# Sequence changes in a minibinder against ATG12

The target was the ubiquitin-like protein ATG12 from Ascidiacea.

Target sequence: EDAKTEDDRPTKVDVLLRPAGDAPILKKKKWQVDSAKTVEWVVGFLRKLLKCEDSDSLFLYVNQAFAPSPDRDIGSLYECFGSDEKLVLHYAKTQAWG

Starting binder sequence: SLSMEEYQERLFEFYRLAQKDPEIRREWRKYRRELRKFARKIRESGSMEEFRRRYPRDYEEYVRTLERMVKAYERAKRKLAAQQ

A model of the two together, with the target as the first chain:
């Protein structure tokens, strides 16, 4: 019995990046991301877009509650938390929101 | 009772167990499907607090579904441990 036929993960994931708290609004919010990329990769990408200094913090959240570990791949997050053919991720400069 | 963050972490850990066993994967897919029914209302609400305020019956059903999911996750853990 093939447990994976209905849940094949896509090679690319449509990611919608939304600000939380006092984080700046991105001009381009929707990005197609290779499913093999990690949370850490996305954070690094965002830091460049937001022109973060090395000392700045940046946090990434799923479902407005859960900060996934940096080594988690985007494809796995999409399978778990995606809906309407996209994965919504919130980014924040402070850790005040769960 | 678990926090919302803890519920979401359990769902992801359940997904990881689902990779190891087809019966666990079917059960995980059931809960993922049930939880996805709330995704649009959660997204449009902007926060869990606002979701609870605007859609209190949906919120209670969402939490009950998460509670059942955690129990299924705990059973899955025990099943895999017994196969050692």
């Amino acid at each position: 019995e093939d447990a994976k036929t209905e849940d094949d993960r896509p090679t690319k994931v449509d990611v919608l990046l939304r600000p939380a708290g006092d984080a700046p609004i991105l001009k381009k919010k929707k990005w197609q991301v290779d499913s093999a990329k990690t949370v850490e990769w996305v954070v690094g990408f965002l830091r460049k877009l937001l022109k973060c200094e090395d000392s700045d913090s940046l946090f990434l959240y799923v479902n407005q509650a859960f900060a996934p570990s940096p080594d988690r791949d985007i494809g796995s997050l999409y399978e778990c938390f995606g809906s309407d053919e996209k994965l919504v991720l919130h980014y924040a400069k402070t850790q005040a929101w769960g | 009772s678990l926090s919302m963050e803890e519920y979401q972490e359990r769902l992801f850990e359940f997904y990881r167990l689902a990779q190891k066993d087809p019966e666990i994967r079917r059960e995980w897919r059931k809960y993922r499907r049930e939880l996805r029914k709330f995704a649009r209302k959660i997204r449009e609400s902007g926060s869990m607090e606002e979701f609870r305020r605007r859609y209190p019956r949906d919120y209670e059903e969402y939490v009950r579904t998460l509670e059942r999911m955690v129990k299924a996750y705990e059973r899955a853990k025990r099943k895999l441990a017994a196969q050692q």

All structures and all shifts in binding were predicted by computation, and none was confirmed by measurement.

## Variant 1: p.Ile42Leu

For the binder carrying p.Ile42Leu, predicted association with the target was favored over the starting design. In binder helix 2, Ile42 had only grazed target Gln64, whereas leucine packed against Asn63 and Gln64 and formed a backbone hydrogen bond to Gln64. Moving the side-chain branch away from the backbone may have allowed a closer fit. Binder Arg33 also gained a salt bridge to target Glu6. This variant became the baseline.

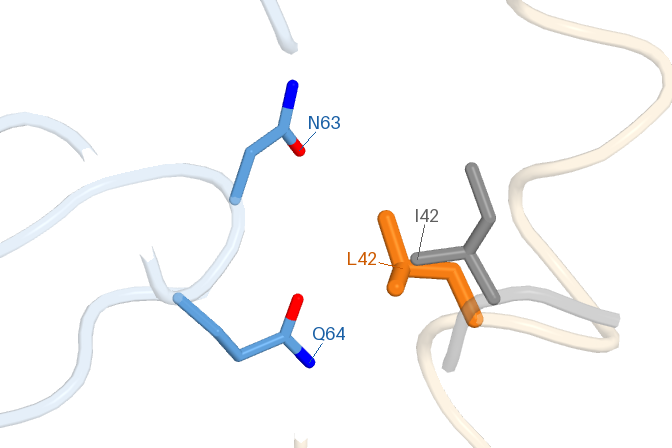
The p.Ile42Leu change beside target Asn63 and Gln64, with the old side chain gray, the new one orange and target residues blue. Only one of the repeated predictions is pictured each time, with dashes for its possible hydrogen bonds; the description keeps to bonds found in a majority of the models.

## Variant 2: p.Arg43Asp

Predicted binding under p.Arg43Asp was preserved. In helix 2, arginine had paired with target Asp84 but lay near the like-charged Lys86. Aspartate paired with target Arg18 instead, plausibly an even trade, although binder Arg29 and Arg33 lost their salt bridges. The change was not kept.

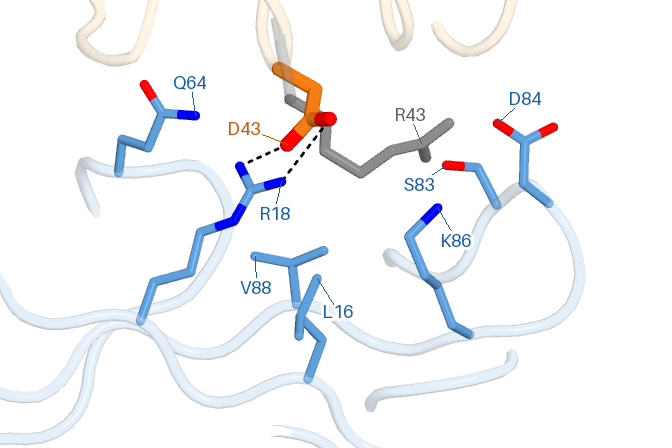
The p.Arg43Asp change with target Arg18, Asp84 and Lys86.

## Variant 3: p.Phe12Tyr, p.Arg29Phe, p.Leu42Glu, p.Arg43Tyr

With p.Phe12Tyr, p.Arg29Phe, p.Leu42Glu and p.Arg43Tyr, predicted affinity fell sharply. Binder position 29 lost its salt bridge to target Asp7, position 43 lost its bridge to Asp84, and position 42 stopped packing against Asn63 and Gln64. Tyr12, in binder helix 1, brought a hydroxyl toward the nonpolar target residues Leu77 and Phe81. No single cause was isolated, and the set was discarded.

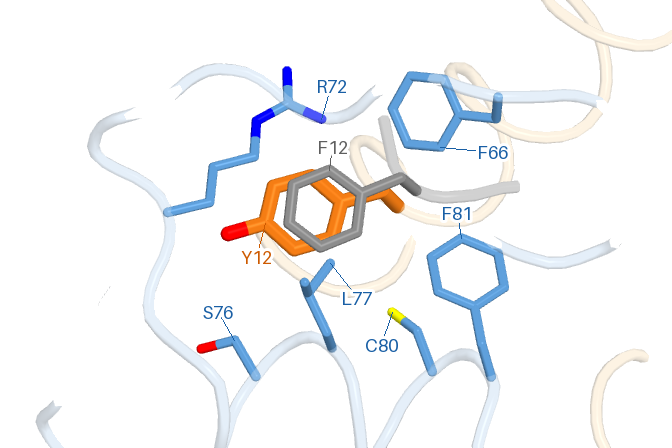
The p.Phe12Tyr change with target Arg72, Leu77, Cys80 and Phe81.

## Variant 4: p.Leu11Glu

For the binder carrying p.Leu11Glu, predicted association was strongly disfavored relative to the baseline. Leu11 in helix 1 had rested against target Cys80 and Phe81. The variant could not be placed reliably, so its contacts were unknown, but burying a carboxylate on that nonpolar patch would probably be costly. Leucine was retained.

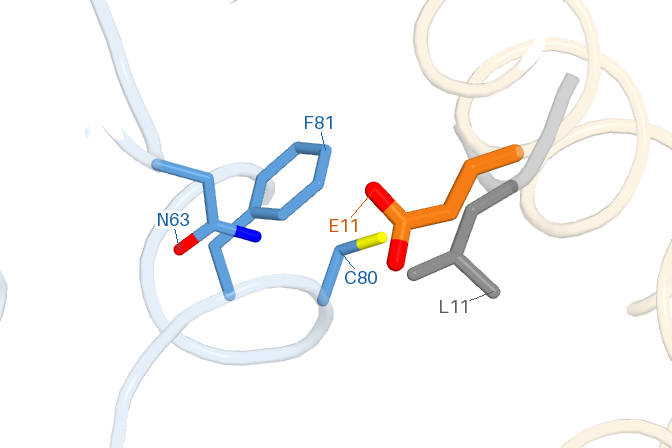
The p.Leu11Glu change overlaid on the baseline pose, with target Asn63, Cys80 and Phe81.

## Variant 5: p.Met4Phe, p.Glu5His, p.Arg29His, p.Arg33Ser

Modelled binding under p.Met4Phe, p.Glu5His, p.Arg29His and p.Arg33Ser was impaired. In binder helix 1, Phe4 only brushed target Ala65, where methionine had packed, while His5 hydrogen-bonded to the Ala65 backbone. The helix 2 changes removed salt bridges to target Asp7 and Glu6. Together the losses may have outweighed the new bond, and the baseline stood.

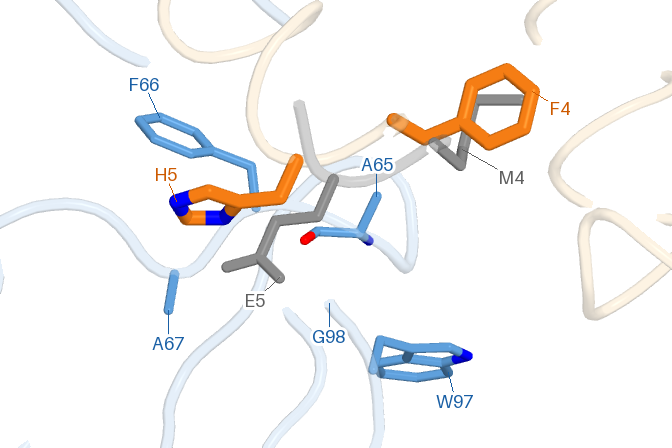
The p.Glu5His and p.Met4Phe changes with target Ala65 and Phe66.

## Variant 6: p.Phe12Leu

With p.Phe12Leu, computed affinity stayed about where it was. Leucine remained against target Arg72, Ser76, Leu77 and Cys80 and exchanged Phe81 for Phe66, suggesting that this site did not require an aromatic ring. Binder Tyr15 lost hydrogen bonds to target Ser76 and Glu79. The baseline was unchanged.

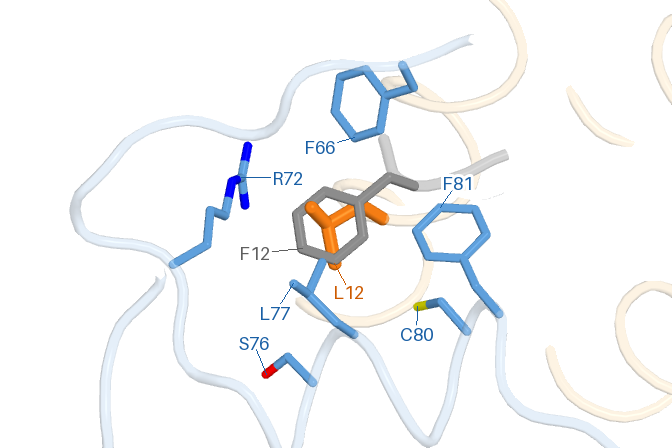
The p.Phe12Leu change with target Phe66, Leu77, Cys80 and Phe81.

## Variant 7: p.Arg16Asp, p.Arg29Tyr, p.Ala39Tyr, p.Arg43Asp

For the binder carrying p.Arg16Asp, p.Arg29Tyr, p.Ala39Tyr and p.Arg43Asp, predicted association was favored over the baseline. In helix 1, Asp16 replaced a like-charge approach to target Arg72 with a salt bridge. In helix 2, Tyr39 reached target Asn63 and Phe81, which alanine had not, and hydrogen-bonded to Asn63. Binder Tyr29 lay against target Glu6 and Asp7, while binder Asp43 made little contact. Charge matching and added packing were plausible contributors, though neither was isolated. All four changes were carried forward.

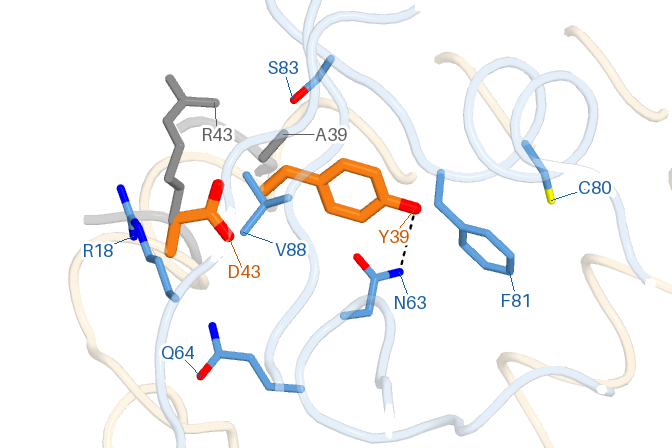
The p.Arg43Asp and p.Ala39Tyr changes with target Arg18, Asn63, Gln64 and Phe81.

## Variant 8: p.Glu9Ile, p.Arg32His, p.Arg36Leu, p.Asp43Tyr

Predicted binding under p.Glu9Ile, p.Arg32His, p.Arg36Leu and p.Asp43Tyr was severely impaired. Glu9 in helix 1 had packed against target Phe66. In helix 2, Arg32 had bonded to target Glu6 and the Glu79 backbone, and binder Arg36 to the backbone of target Gly82. Shorter side chains may have lost that reach, but no dependable model of the complex emerged to show it. The set was dropped.

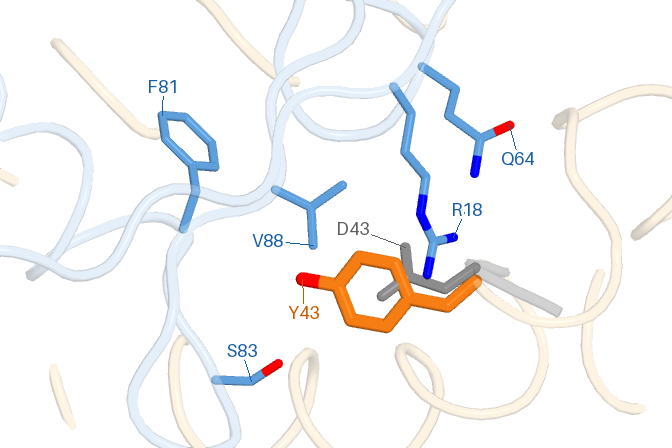
The p.Asp43Tyr change overlaid on the baseline pose, with target Arg18, Gln64 and Val88.

## Variant 9: p.Gln8Val, p.Glu9Val, p.Asp16Tyr, p.Tyr62Gln

With p.Gln8Val, p.Glu9Val, p.Asp16Tyr and p.Tyr62Gln, expected affinity fell steeply. In helix 1, both valines still touched target Phe66, but position 8 lost its hydrogen bond to target Asn63 and position 16 its salt bridge to Arg72. Position 62 in helix 4 gave up only a marginal contact. The polar losses offered a likely explanation, and none of the changes was kept.

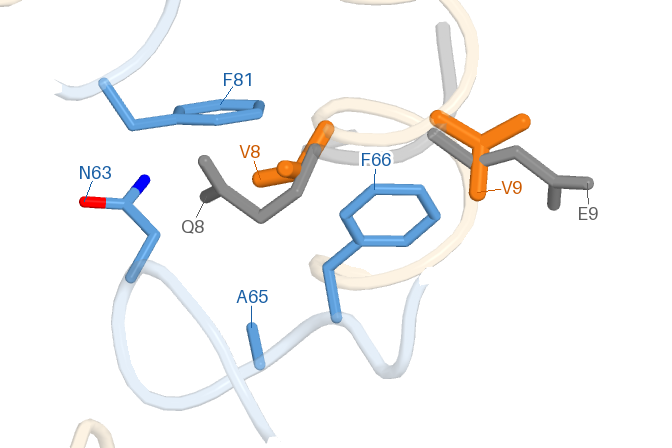
The p.Gln8Val and p.Glu9Val changes with target Asn63, Phe66 and Phe81.

## Variant 10: p.Gln8Met

For the binder carrying p.Gln8Met, modelled association was strongly disfavored relative to the baseline. Methionine packed against target Asn63, Phe66 and Phe81 as glutamine had, but lacked the amide that bonded to Asn63. Binder Tyr39 also lost its hold on that residue. Packing alone therefore appeared insufficient at position 8, and glutamine stayed.

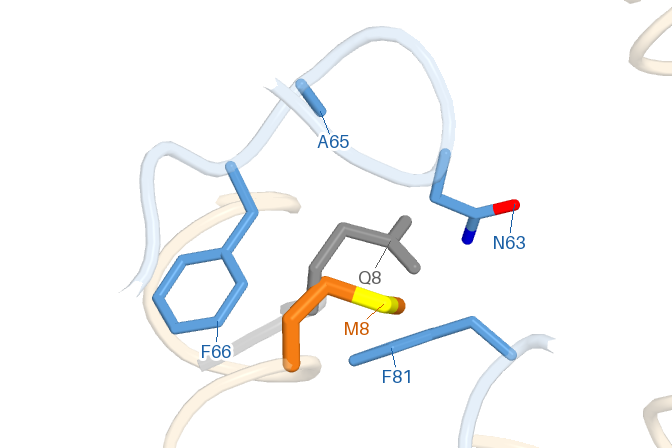
The p.Gln8Met change with target Asn63, Phe66 and Phe81.

## Variant 11: p.Phe12Ile, p.Tyr29Arg, p.Tyr39Ala, p.Asp43Arg

Computed binding under p.Phe12Ile, p.Tyr29Arg, p.Tyr39Ala and p.Asp43Arg was preserved. Binder Ile12 kept contact with target Phe66, Arg72, Cys80 and Phe81. The packing of both tyrosines disappeared, while binder Arg43 bonded to target Ser83 and Asp84. These effects may have offset one another, or the tyrosines may have contributed little. The baseline was retained.

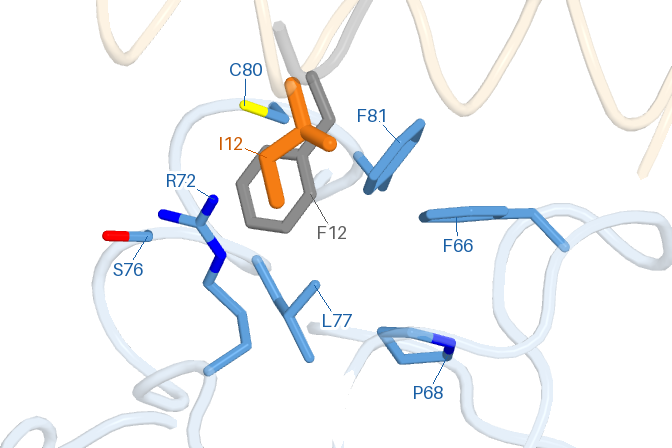
The p.Phe12Ile change with target Phe66, Arg72, Cys80 and Phe81.

## Variant 12: p.Asp43Gln

With p.Asp43Gln, predicted affinity held roughly level. Aspartate had made only glancing contacts, whereas glutamine packed against target Val88 and formed a backbone hydrogen bond to Arg18. The added contacts brought no evident benefit, and the change was not adopted.

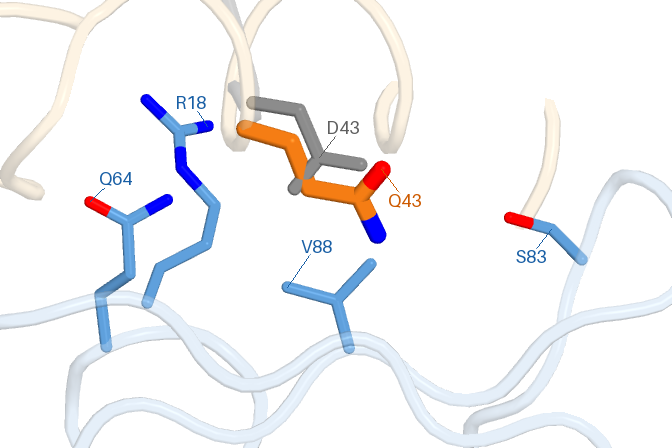
The p.Asp43Gln change with target Arg18 and Val88.

## Variant 13: p.Phe12Leu

For the binder carrying p.Phe12Leu, predicted association was favored over the baseline. Leucine kept target Phe66, Arg72, Ser76 and Leu77 but released Cys80 and Phe81. Binder Tyr15 now packed against target Cys80 and binder Tyr39 bonded to its backbone, although each lost another hydrogen bond. The same change had been neutral in variant 6, so its benefit apparently depended on the residues introduced in variant 7. It was carried forward.

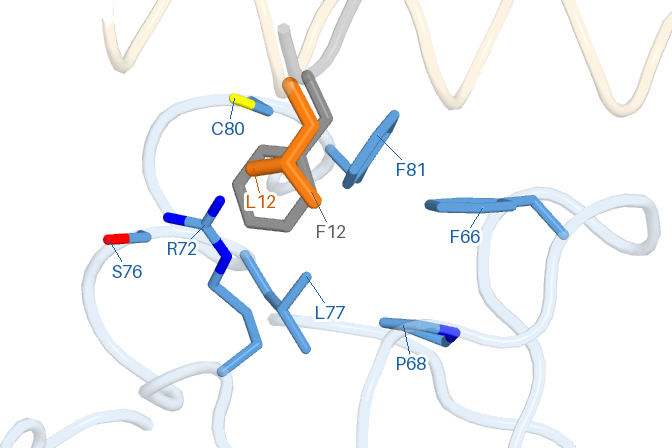
The p.Phe12Leu change with target Phe66, Arg72, Ser76 and Leu77.

## Variant 14: p.Leu12Tyr

Modelled binding under p.Leu12Tyr was greatly impaired. Tyrosine reached target Cys80 and Phe81 and hydrogen-bonded to Ser76, but left Phe66, and binder Leu11 lost contact with target Cys80. The contacts alone did not explain so large a drop. Since phenylalanine had been tolerated, the hydroxyl may have been hard to accommodate. Leucine remained.

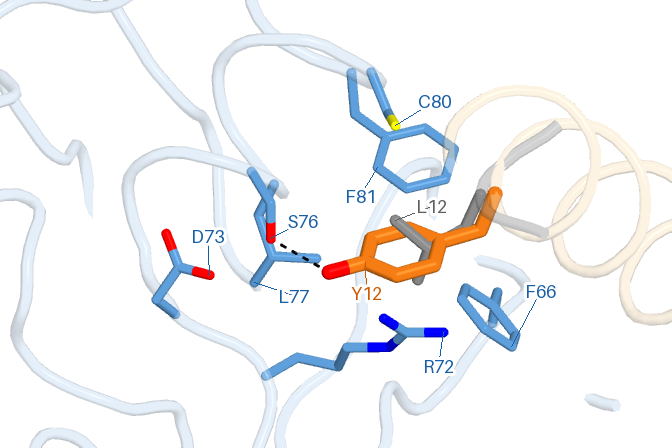
The p.Leu12Tyr change with target Phe66, Ser76, Cys80 and Phe81.

## Variant 15: p.Asp43Glu

With p.Asp43Glu, expected affinity stayed about where it was. In the current baseline, binder Asp43 formed a salt bridge with target Arg18. The longer glutamate kept it and added packing against target Arg18 and Val88, to no clear advantage. Aspartate was retained.

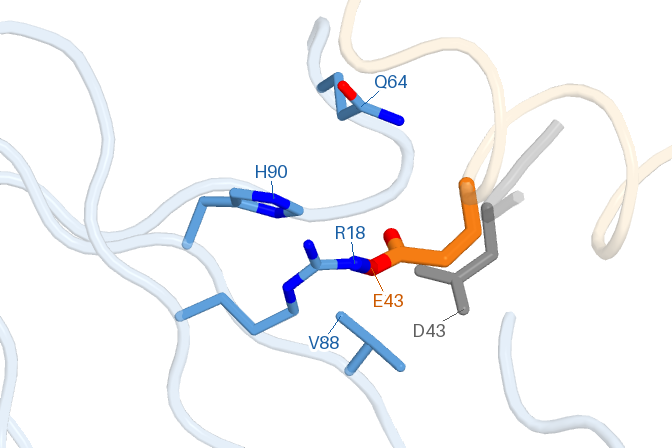
The p.Asp43Glu change with target Arg18 and Val88.

## Variant 16: p.Arg36His

For the binder carrying p.Arg36His, computed association was on par with the baseline. Both side chains lay against target Ser83, suggesting that this helix 2 contact did not need the length or charge of arginine. Binder Arg32 gained bonds to the target backbone at Cys80 and Gly82. The change was not kept.

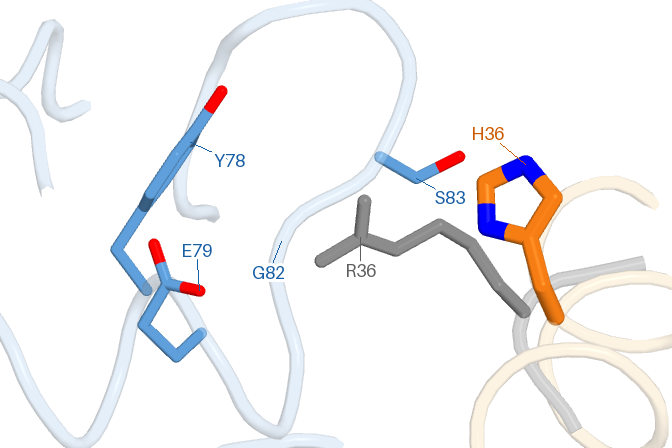
The p.Arg36His change with target Gly82 and Ser83.

## Variant 17: p.Tyr29Gln

Predicted binding under p.Tyr29Gln was preserved. Binder Tyr29 by now only skimmed target Glu79, and glutamine made no persistent contact, consistent with a position at the edge of the interface. The baseline stood.

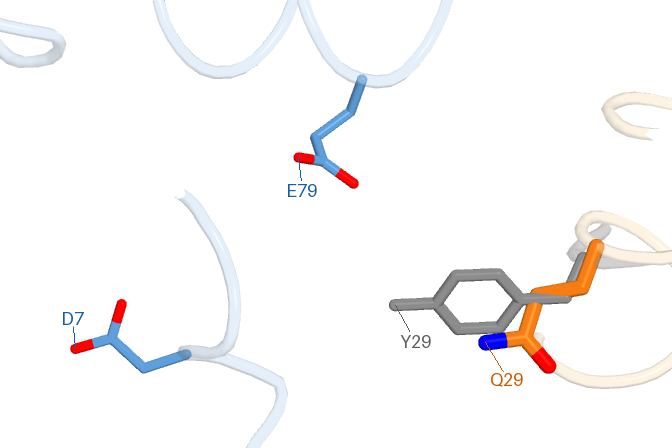
The p.Tyr29Gln change with target Asp7 and Glu79.

## Variant 18: p.Asp16Glu, p.Arg36Tyr, p.Tyr39Glu, p.Leu42Phe

With p.Asp16Glu, p.Arg36Tyr, p.Tyr39Glu and p.Leu42Phe, modelled affinity fell sharply. Binder positions 16 and 36 kept their target partners, Arg72 and Ser83. However, binder Glu39 no longer packed against target Asn63 and Phe81, and position 42 lost its backbone bond to target Gln64. Salt bridges to target Asp84 and Arg18 also disappeared. Charge at 39 or bulk at 42 may have unsettled this end of helix 2. The set was discarded.

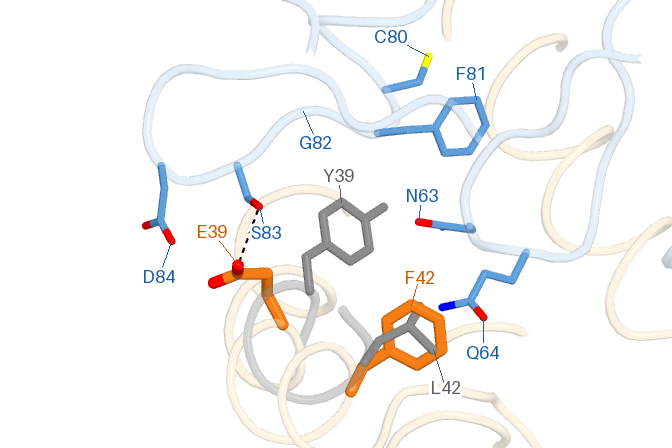
The p.Tyr39Glu and p.Leu42Phe changes with target Asn63, Gln64, Phe81 and Ser83.

## Variant 19: p.Glu5Ser, p.Glu9Gln, p.Arg36Glu, p.Tyr39Leu

For the binder carrying p.Glu5Ser, p.Glu9Gln, p.Arg36Glu and p.Tyr39Leu, predicted association was on par with the baseline. Ser5 bonded to the backbone of target Ala65, and binder Glu36 bonded to target Ser83 while approaching the like-charged Asp84. Binder Gln9 and Leu39 maintained packing against target Phe66 and Phe81, respectively, which may explain the tolerance. The changes were not adopted.

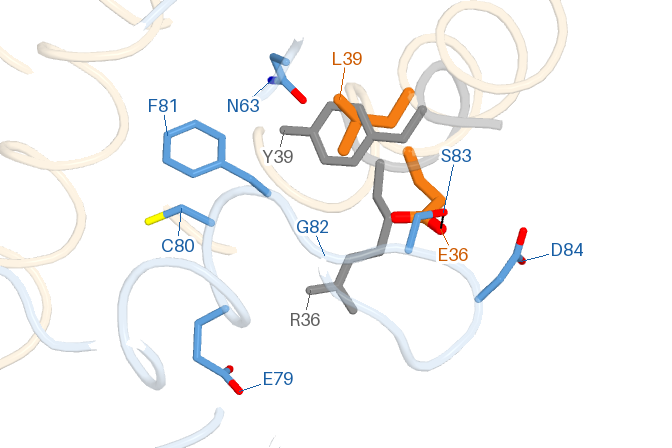
The p.Tyr39Leu and p.Arg36Glu changes with target Phe81, Ser83 and Asp84.

## Final design and target preferences

The best design was variant 13, which combined p.Phe12Leu, p.Arg16Asp, p.Arg29Tyr, p.Ala39Tyr, p.Ile42Leu and p.Arg43Asp. Its predicted binding was far better than that of the starting design, and its interface was modelled with confidence.

Final binder sequence: SLSMEEYQERLLEFYDLAQKDPEIRREWYKYRRELRKFYRKLDESGSMEEFRRRYPRDYEEYVRTLERMVKAYERAKRKLAAQQ

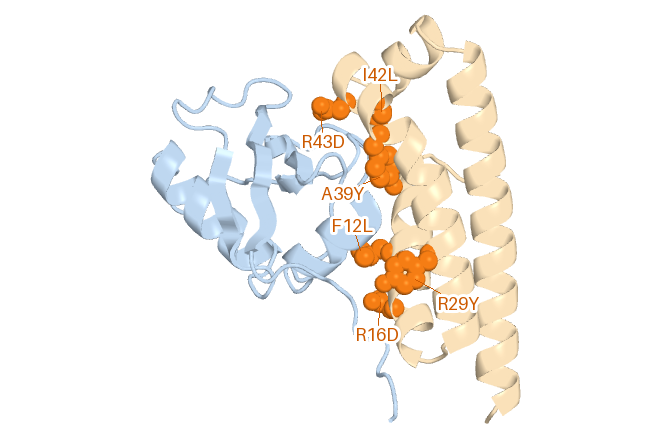
The final complex, with the target pale blue, the binder pale orange and side chains that differ from the start as orange spheres.

In binder helix 1, the predictions favored Gln8 for its hydrogen bond to target Asn63, and leucines at 11 and 12 against the target's nonpolar Phe66, Leu77, Cys80 and Phe81. An acid at 16 suited target Arg72, although it was never tested alone. Binder Tyr15, Trp28 and Arg32 lined target Glu79 and Cys80, and binder Arg40 paired with target Asp84, but their individual contributions were not established.

In helix 2, the predictions favored leucine at 42 beside target Asn63 and Gln64. Tyrosine or leucine at 39 reached target Phe81, though alanine was tolerated in one combination. Positions 29, 36 and 43 accepted several polar or charged side chains.

The clearest features to avoid were a negative charge at 11, tyrosine at 12 and loss of the amide at 8, each of which alone greatly weakened predicted binding. Glutamate at 39 or 42, phenylalanine at 42 and tyrosine at 43 appeared only in strongly disfavored combinations and remained suspect.